# Side-chain swaps in an antibody Fv against a DUF2958 domain-containing protein

Target, a DUF2958 domain-containing protein from Alphaproteobacteria: MPQKLITKAIAGKLISNWDKDGDITPPVARIVSPVGGATWLLLCAKPEDPDIMFGLCDLGMGEPELGYVSLAELKAIRVPVRVRFGNENRKLGELPLERDLYFEATHPLMVYWQAAKDAGRIIEYPDKLKAAAAKLAESAGD

Starting Fv, heavy and light variable domains: VH: EVQLQESGAELMKPGASVKISCKATGYNITDYDTEWIKQRPGHSLEWIGEIYFGDGEIYYNEKVKGKVTFTADASSNTAYMQLSSLTSEDSAVYYCARGNFIMEYWGQGTTLTVSS VL: DIELTQSPATLSVTPGDSVSLSCRASQSLDANVHWYQQKSHESPRLLIKYIYVLESGIPSRFSGSGSGTDFTLSINSVETEDFGVYFCQQNLGDTYTFGGGTKLDIK

Predicted complex (target, then binder):
Amino acid sequence: MPQKLITKAIAGKLISNWDKDGDITPPVARIVSPVGGATWLLLCAKPEDPDIMFGLCDLGMGEPELGYVSLAELKAIRVPVRVRFGNENRKLGELPLERDLYFEATHPLMVYWQAAKDAGRIIEYPDKLKAAAAKLAESAGD
Amino acid sequence: EVQLQESGAELMKPGASVKISCKATGYNITDYDTEWIKQRPGHSLEWIGEIYFGDGEIYYNEKVKGKVTFTADASSNTAYMQLSSLTSEDSAVYYCARGNFIMEYWGQGTTLTVSS
Amino acid sequence: DIELTQSPATLSVTPGDSVSLSCRASQSLDANVHWYQQKSHESPRLLIKYIYVLESGIPSRFSGSGSGTDFTLSINSVETEDFGVYFCQQNLGDTYTFGGGTKLDIK
């Protein structure tokens, strides 16, 4: 069985970020679909209702977006696993989403957002994130 | 409405085993952690552990390892805690609780008395 | 295990007094600090979650604050229904732990 998408320790970090600025605050957790390319970088959660989370969401359709997402909805997602067998496209089963156990954010959320806008998907290559950070610094004139 | 109903008080002899039940209503126990908490008279609360029935993940407080066993029955929507090799130190009130990261709903408590 | 130290152990007050109860942690806790009230012969009741967020139905005279290792529960104008024991609790570590409790008693 898969691990919990959000641990108690991660929930505390998400909640402590609720009032923090995404320009300086890194995402806490990376949630991924095991197939199909969907990815979520979670920044914060609402203290009154931690089911309500905010982050950078990419459903694998070329439109990464900042937005709210429900933890209950993420837990409920099942992604079909299909393989081609002769002329048939057979369903082997379904998989839940996973938390990336090795994720360590290297930049604030808004840097990931800029890089994702430029690429049409969430990307985490160091040179791409560095370029996105430089681009944001030029725009801010700081 | 979320409610947790625990089994009734138990009077036990040293060396015996006891199984405390926690019946949930208002939610499905497979969707949440079930927490177990011990409180000896005049003492603070002590976390015993948790079970997430969805994946069968169980965590025991190291202090009670080998003493307790968690199980659950989805068909009756009931969680269980078994205590083995009872001693007088096991005399306490035992609570079950449900939470979404925290313990929002508590059972009424089960008083266990172990006397020779 | 993360230790929580509550002080004072007992606090005797008259209804109408305002009080603050301290909880200190052996390490930094992010937002993973919660407060419970337990009246005699009752189950604990969640009062405050994530340092400062009141649980539904808890009167606004209760508030929480703090950061790092130092956390405070405050009761503005204690009422007779508030007497009992108050526990802080952390769930940052793999093992949940509770403070030893502060008994709020009538003077």
């Amino acid at each position: 069985m898969p691990q919990k998408l959000i641990t108690k320790a991660i929930a505390g970090k998400l909640i402590s970020n609720w009032d923090k600025d995404g320009d300086i605050t890194p995402p806490v957790a990376r949630i991924v679909s095991p197939v199909g390319g969907a990815t979520w970088l979670l920044l914060c959660a609402k203290p009154e209702d931690p089911d309500i989370m905010f982050g950078l969401c990419d459903l694998g359709m070329g439109e990464p977006e900042l937005g709210y997402v429900s933890l209950a909805e993420l837990k409920a997602i099942r992604v079909p696993v299909r393989v081609r067998f002769g002329n048939e496209n057979r369903k082997l089963g379904e998989l839940p989403l996973e938390r990336d156990l090795y994720f360590e954010a290297t930049h604030p959320l808004m840097v990931y957002w800029q890089a994702a806008k430029d690429a049409g998907r969430i990307i985490e290559y160091p040179d791409k994130l560095k370029a996105a950070a430089a681009k944001l610094a030029e725009s801010a004139g700081d | 409405e979320v409610q947790l109903q625990e089994s009734g008080a138990e009077l036990m002899k040293p060396g015996a085993s006891v199984k405390i039940s926690c019946k949930a209503t208002g939610y499905n126990i497979t969707d949440y952690d079930t927490e177990w908490i011990k409180q000896r008279p005049g003492h603070s609360l002590e976390w015993i552990g948790e079970i997430y029935f969805g994946d069968g993940e169980i965590y025991y407080n190291e202090k009670v390892k080998g003493k307790v066993t968690f199980t659950a029955d989805a068909s009756s929507n009931t969680a269980y805690m078994q205590l083995s090799s009872l001693t007088s130190e096991d005399s306490a009130v035992y609570y079950c609780a449900r939470g979404n990261f925290i313990m929002e709903y508590w059972g009424q408590g089960t008083t266990l008395t172990v006397s020779s | 295990d993360i230790e929580l130290t509550q002080s004072p152990a007992t606090l005797s007050v008259t209804p109408g007094d305002s009080v603050s109860l301290s909880c200190r942690a052996s390490q930094s806790l992010d937002a993973n600090v919660h407060w419970y009230q337990q009246k005699s012969h009752e189950s604990p009741r969640l009062l405050i979650k994530y340092i400062y967020v009141l649980e539904s139905g808890i009167p606004s005279r209760f508030s929480g604050s703090g950061s790092g290792t130092d956390f405070t529960l405050s009761i503005n104008s204690v009422e007779t229904e508030d007497f009992g024991v108050y526990f802080c609790q952390q769930n940052l570590g793999d093992t949940y732990t509770f403070g030893g409790g502060t008994k709020l008693d009538i003077k």

The site spans the target's N-terminal segment, the helix running through K8 to S16, and the loop around P47 to P50. In the starting design, heavy D33 and E50 form salt bridges with target K4, and heavy E50 also pairs with target K8. Heavy F101 packs against target I6, T7, K8, A11 and L71, while the light chain covers the helix and loop.

None of these antibodies has been made or assayed; all structures and binding effects are computed. Numbering is sequential along each chain, and each variant is built on and compared with the running best.

## Light A31Y/L92Q

Light A31Y/L92Q is computed to be strongly unfavorable. Light A31 originally rests against target G12, I15 and S16, and light L92 against target A9, but the variant has no reliable pose. Tyrosine may crowd the helix, although the two swaps cannot be separated.

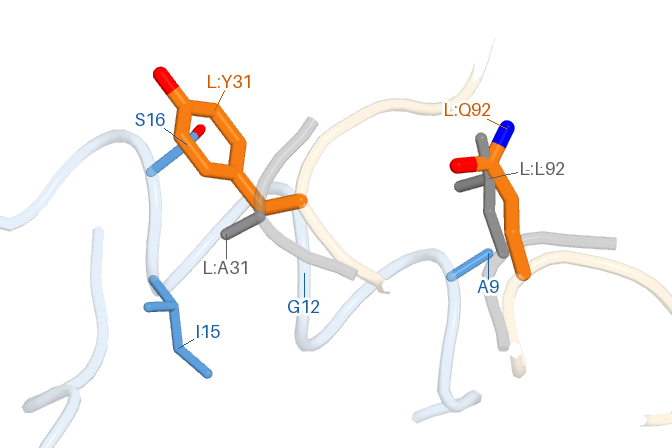
Light A31Y/L92Q near target A9, G12, I15 and S16, with old side chains gray, new ones orange and target residues blue. Only one of the repeated predictions is pictured each time, with dashes for its possible hydrogen bonds; the text counts only contacts that most of the models share.

## Heavy G99S

Heavy G99S is predicted to bind more tightly and becomes the running best. The CDR-H3 glycine has no stable target contact, whereas serine grazes target K8; heavy D55 meanwhile leaves target M1. These contacts hardly explain the gain, though serine might steady the loop.

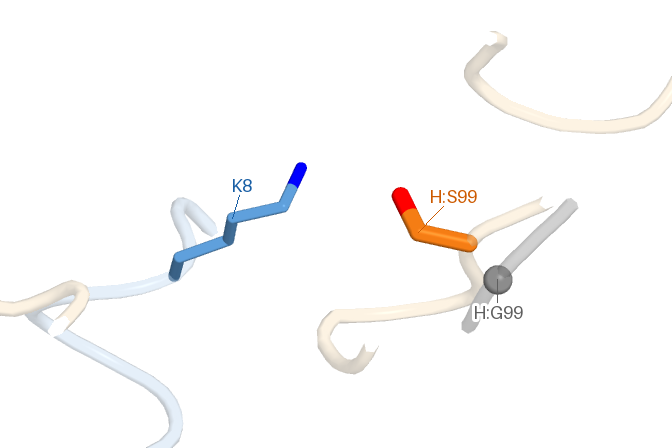
Heavy G99S beside target K8.

## Light A31D

Light A31D is expected to reduce affinity sharply. Aspartate in CDR-L1 keeps the contact with target S16 but loses G12 and I15. The salt bridges that heavy D33 and E35 make to target K8 in the running best also disappear. This largely nonpolar patch probably suits a small, uncharged side chain.

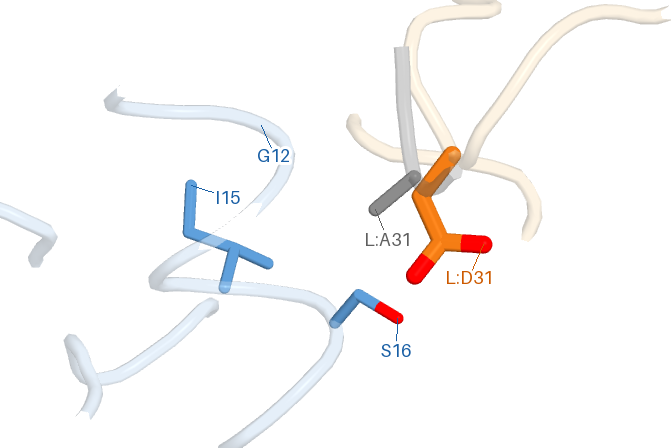
Light A31D beside target G12, I15 and S16.

## Heavy E50Q and light V53H

For heavy E50Q with light V53H, the predicted effect is negative. Glutamine turns the salt bridges to target K4 and K8 into hydrogen bonds, and histidine retains target P47 but loses E48. Heavy E35 also parts from target K8, and light A31 from S16, while heavy Y59 gains K4 and light Y50 gains G12. Weaker charge pairing is plausible, but either swap could be responsible.

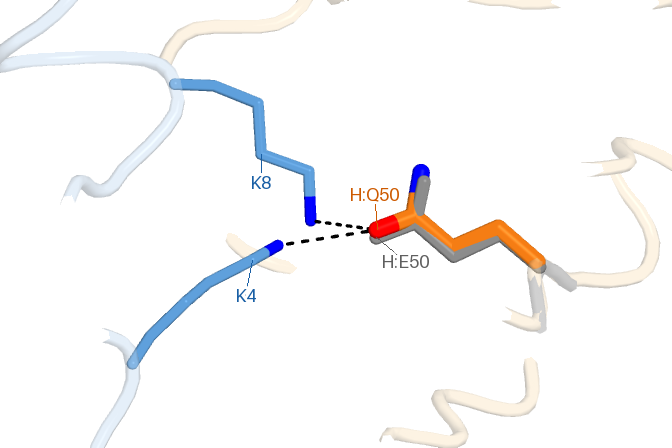
Heavy E50Q near target K4 and K8, with the old binder superposed on the new pose.

## Light Y50N/V53F

Light Y50N/V53F is much less likely to bind, by the model. Asparagine keeps target I15 but gives up the tyrosine's contact with P50, and phenylalanine keeps target P47 but not E48. Together, these CDR-L2 swaps appear to fit the target loop less well.

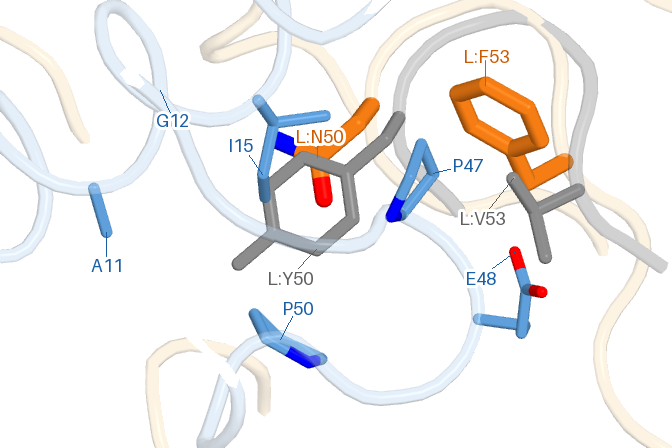
Light Y50N/V53F with target A11, G12, I15, P47, E48 and P50.

## Heavy S99T

Heavy S99T leaves predicted affinity essentially unchanged. Threonine, like serine, only brushes target K8, suggesting room for an extra methyl group. The running best keeps serine.

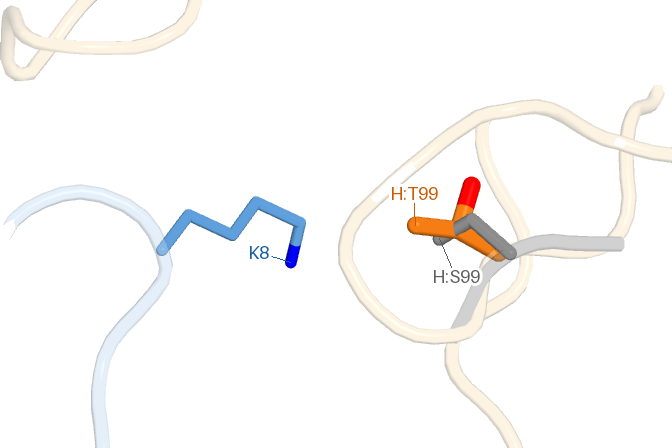
Heavy S99T beside target K8.

## Light D30R/V53L

Light D30R/V53L is predicted to bind far more weakly. Light D30 lies at the edge of target K13 and light V53 against target P47 and E48, but the variant cannot be placed with confidence. Repulsion between arginine and lysine or a poorly fitting leucine could contribute.

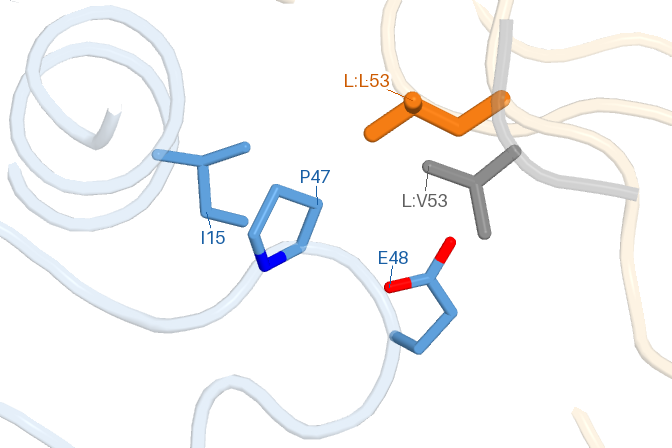
Light V53L near target I15, P47 and E48.

## Heavy N100Y and light N91D

Heavy N100Y with light N91D is computed to be favorable, and both swaps are carried forward. Heavy N100 has no lasting target contact, whereas tyrosine hydrogen-bonds to target D51 and packs against D51 and L71. Light D91 touches target K8 as asparagine does, and light K49 gains a hydrogen bond to the target E48 backbone. The ring's reach and the added negative charge near K8 may both help; neither is tested alone.

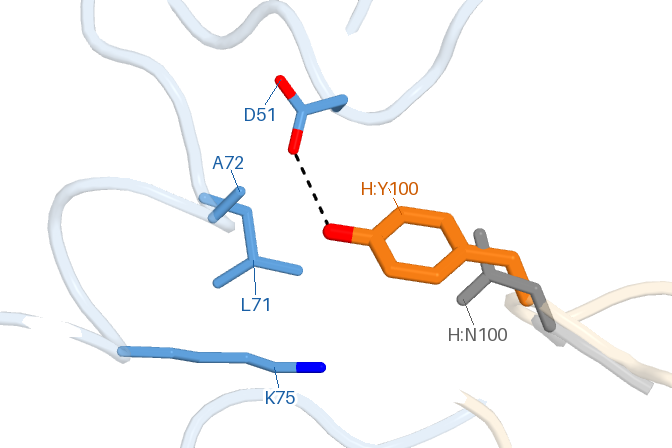
Heavy N100Y with target D51, L71, A72 and K75.

## Heavy S99I

Heavy S99I is expected to reduce affinity. Isoleucine packs more fully against target K8, but heavy Y100 loses its packing on target D51, and heavy E57 loses target Q3 and its hydrogen bond to the K4 backbone. Since serine and threonine are both accommodated, a larger, nonpolar side chain may disturb the surrounding fit.

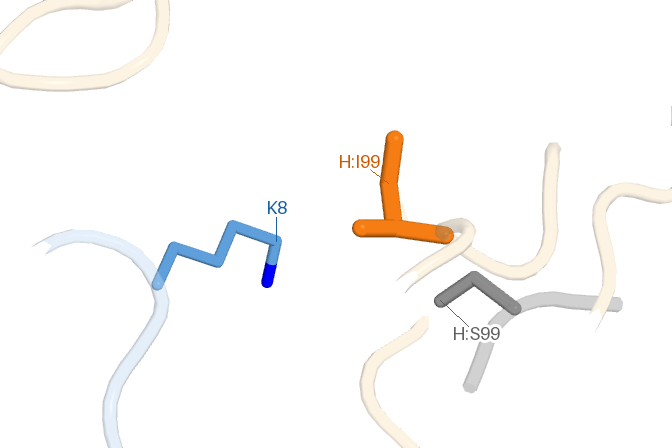
Heavy S99I beside target K8.

## Light Y50L/Y96M

The predicted effect of light Y50L/Y96M is strongly negative. Leucine still meets target I15, and methionine still meets target K8. However, heavy F101 loses target T7 and light K49 loses its hydrogen bond to E48, although heavy Y59 gains one to the target P2 backbone. One or both aromatic rings may support neighboring contacts.

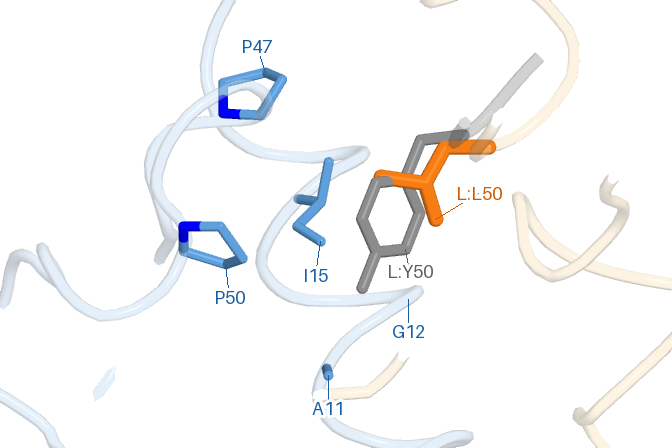
Light Y50L with target A11, G12, I15, P47 and P50.

## Heavy Y59D

Heavy Y59D is computed to be neutral and is not retained. Aspartate gives up the tyrosine's packing on target K4 without forming a salt bridge, and heavy E57 loses target Q3. These CDR-H2 contacts appear dispensable here.

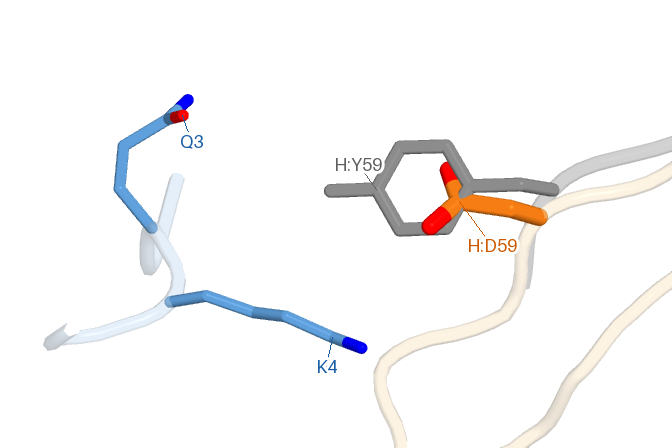
Heavy Y59D near target Q3 and K4.

## Heavy F101R

By the model, heavy F101R is far less likely to bind. Phenylalanine nestles among target I6, T7, K8, A11, P50 and L71, while the arginine variant yields no dependable pose. A positive charge probably suits neither this mostly hydrophobic pocket nor the adjacent lysine.

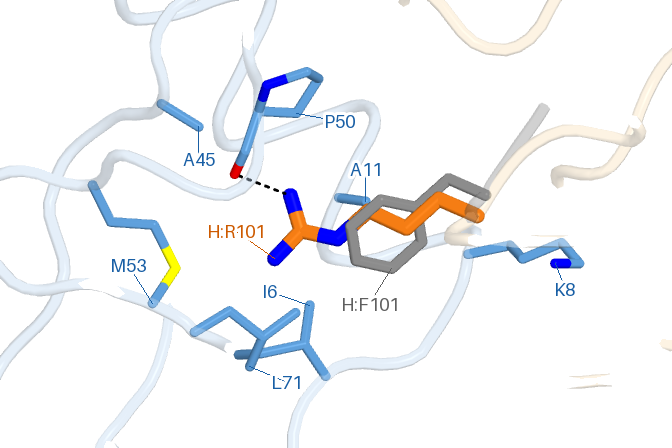
Heavy F101R with target I6, K8, A11, A45, P50, M53 and L71.

## Heavy E57L

Heavy E57L is expected to enhance affinity and joins the running best. Glutamate contacts target Q3 and K4 and hydrogen-bonds to the K4 backbone. Leucine forgoes that bond but extends the packing to target P2, suggesting that nonpolar contact is worth more here.

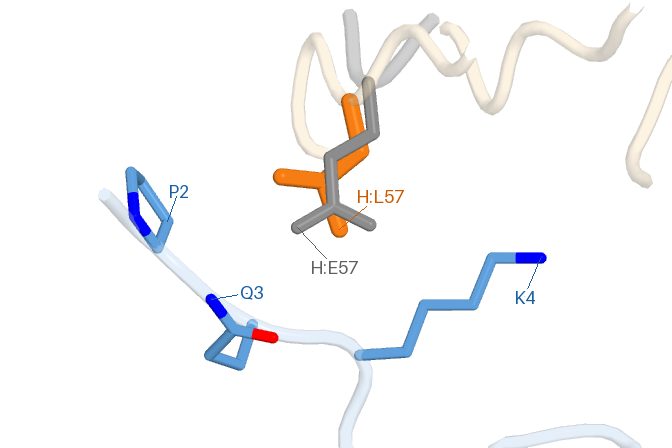
Heavy E57L beside target P2, Q3 and K4.

## Heavy T30R and light L92K

Heavy T30R with light L92K is predicted to bind more tightly, so both swaps are kept. Heavy position 30 makes no persistent target contact before or after, and lysine touches target A9 less than leucine does. Light D30 now packs against target K13, but the contacts do not clearly account for the gain.

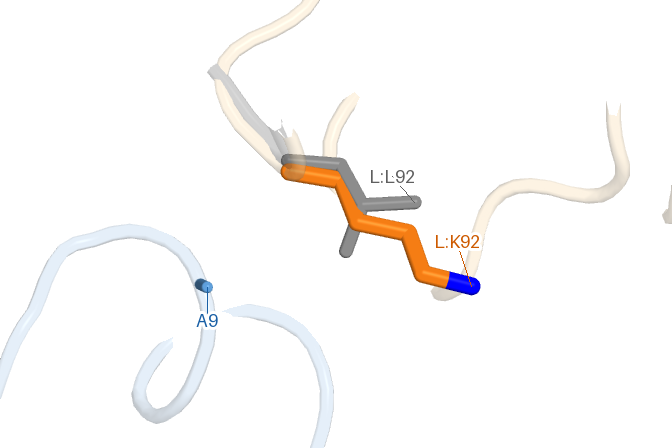
Light L92K beside target A9.

## Heavy D33E/L57E

Heavy D33E/L57E is computed to be unfavorable. The longer acid at position 33 preserves the salt bridges to target K4 and K8. Glutamate at 57 keeps target P2 and K4 and adds a hydrogen bond to the Q3 backbone. The contacts show no obvious defect; the result agrees with the earlier preference for leucine, though heavy D33E may contribute.

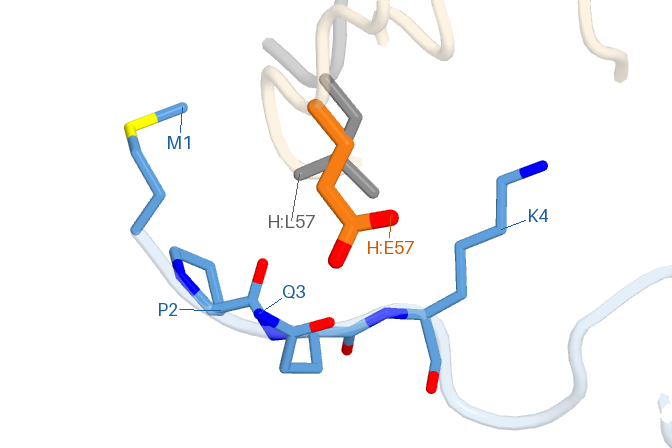
Heavy L57E with target M1, P2, Q3 and K4.

## Heavy D55L and light V33L

Heavy D55L with light V33L has no appreciable predicted effect, and neither is kept. Heavy L55 makes a new contact with target P2, while light position 33 still has no steady partner on the target. Heavy Y52 gains target K4, but heavy L57, Y100 and F101 lose packing on target K4, D51 and M53, respectively. Gains and losses may cancel.

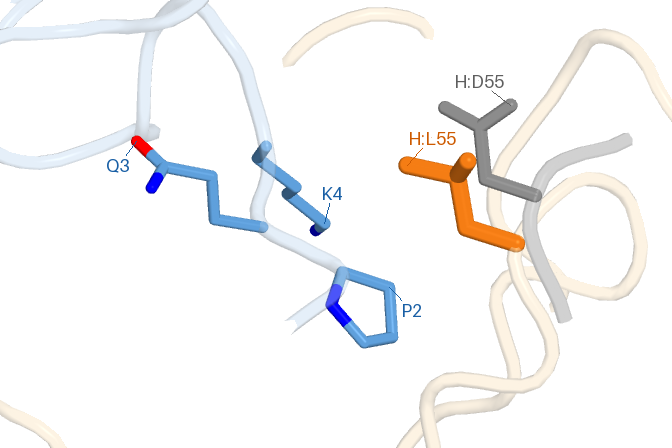
Heavy D55L near target P2, Q3 and K4.

## Light D30S/K92G

Light D30S/K92G is predicted to bind about as tightly as the running best, which stays in place. Serine trades packing on target K13 for glancing contacts with G12, K13 and S16. Glycine, like lysine, only skims target A9. Both positions seem peripheral.

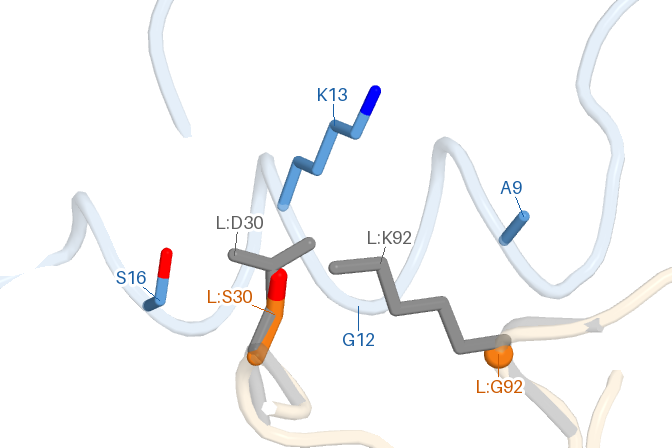
Light D30S/K92G with target A9, G12, K13 and S16.

## The resulting design

The best design overall carries heavy T30R/E57L/G99S/N100Y and light N91D/L92K. It is predicted to bind far more tightly than the starting Fv, with a confidently modelled interface.

Final sequence: VH: EVQLQESGAELMKPGASVKISCKATGYNIRDYDTEWIKQRPGHSLEWIGEIYFGDGLIYYNEKVKGKVTFTADASSNTAYMQLSSLTSEDSAVYYCARSYFIMEYWGQGTTLTVSS VL: DIELTQSPATLSVTPGDSVSLSCRASQSLDANVHWYQQKSHESPRLLIKYIYVLESGIPSRFSGSGSGTDFTLSINSVETEDFGVYFCQQDKGDTYTFGGGTKLDIK

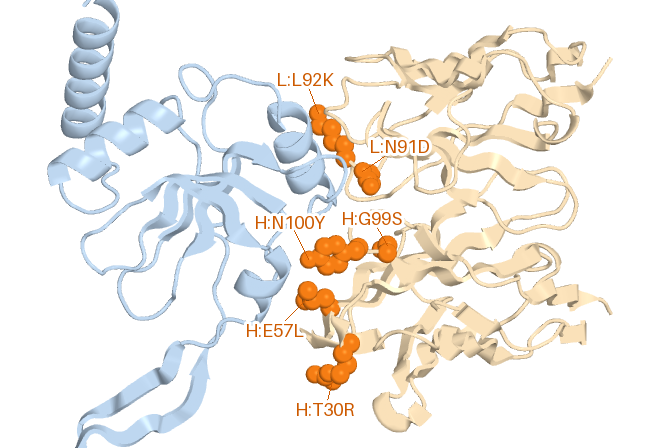
The final complex, with the target pale blue, the binder pale orange and side chains that differ from the start as orange spheres.

## What the target wants from a binder

The predictions favor an acidic cluster around target K4 and K8, supplied by heavy D33, E35 and E50, with light D91 nearby. Beside it, they favor a hydrophobic ring at heavy 101 and a small, nonpolar residue at light 31 against the target helix. Leucine is preferred to glutamate at heavy 57, near target P2, and serine or threonine suits heavy 99.

Evidence from paired swaps is less direct. It favors tyrosine at heavy 100, reaching target D51 and L71, and retaining light Y50, V53 and Y96 against target I15, the P47 loop and K8, respectively. Heavy 55 and 59 and light 92 appear more permissive.

The predictions argue most clearly against arginine at heavy 101, aspartate at light 31 and isoleucine at heavy 99. More tentatively, they discourage enlarging light 31 or 53, removing the light-chain tyrosines at 50 and 96, and neutralizing heavy E50.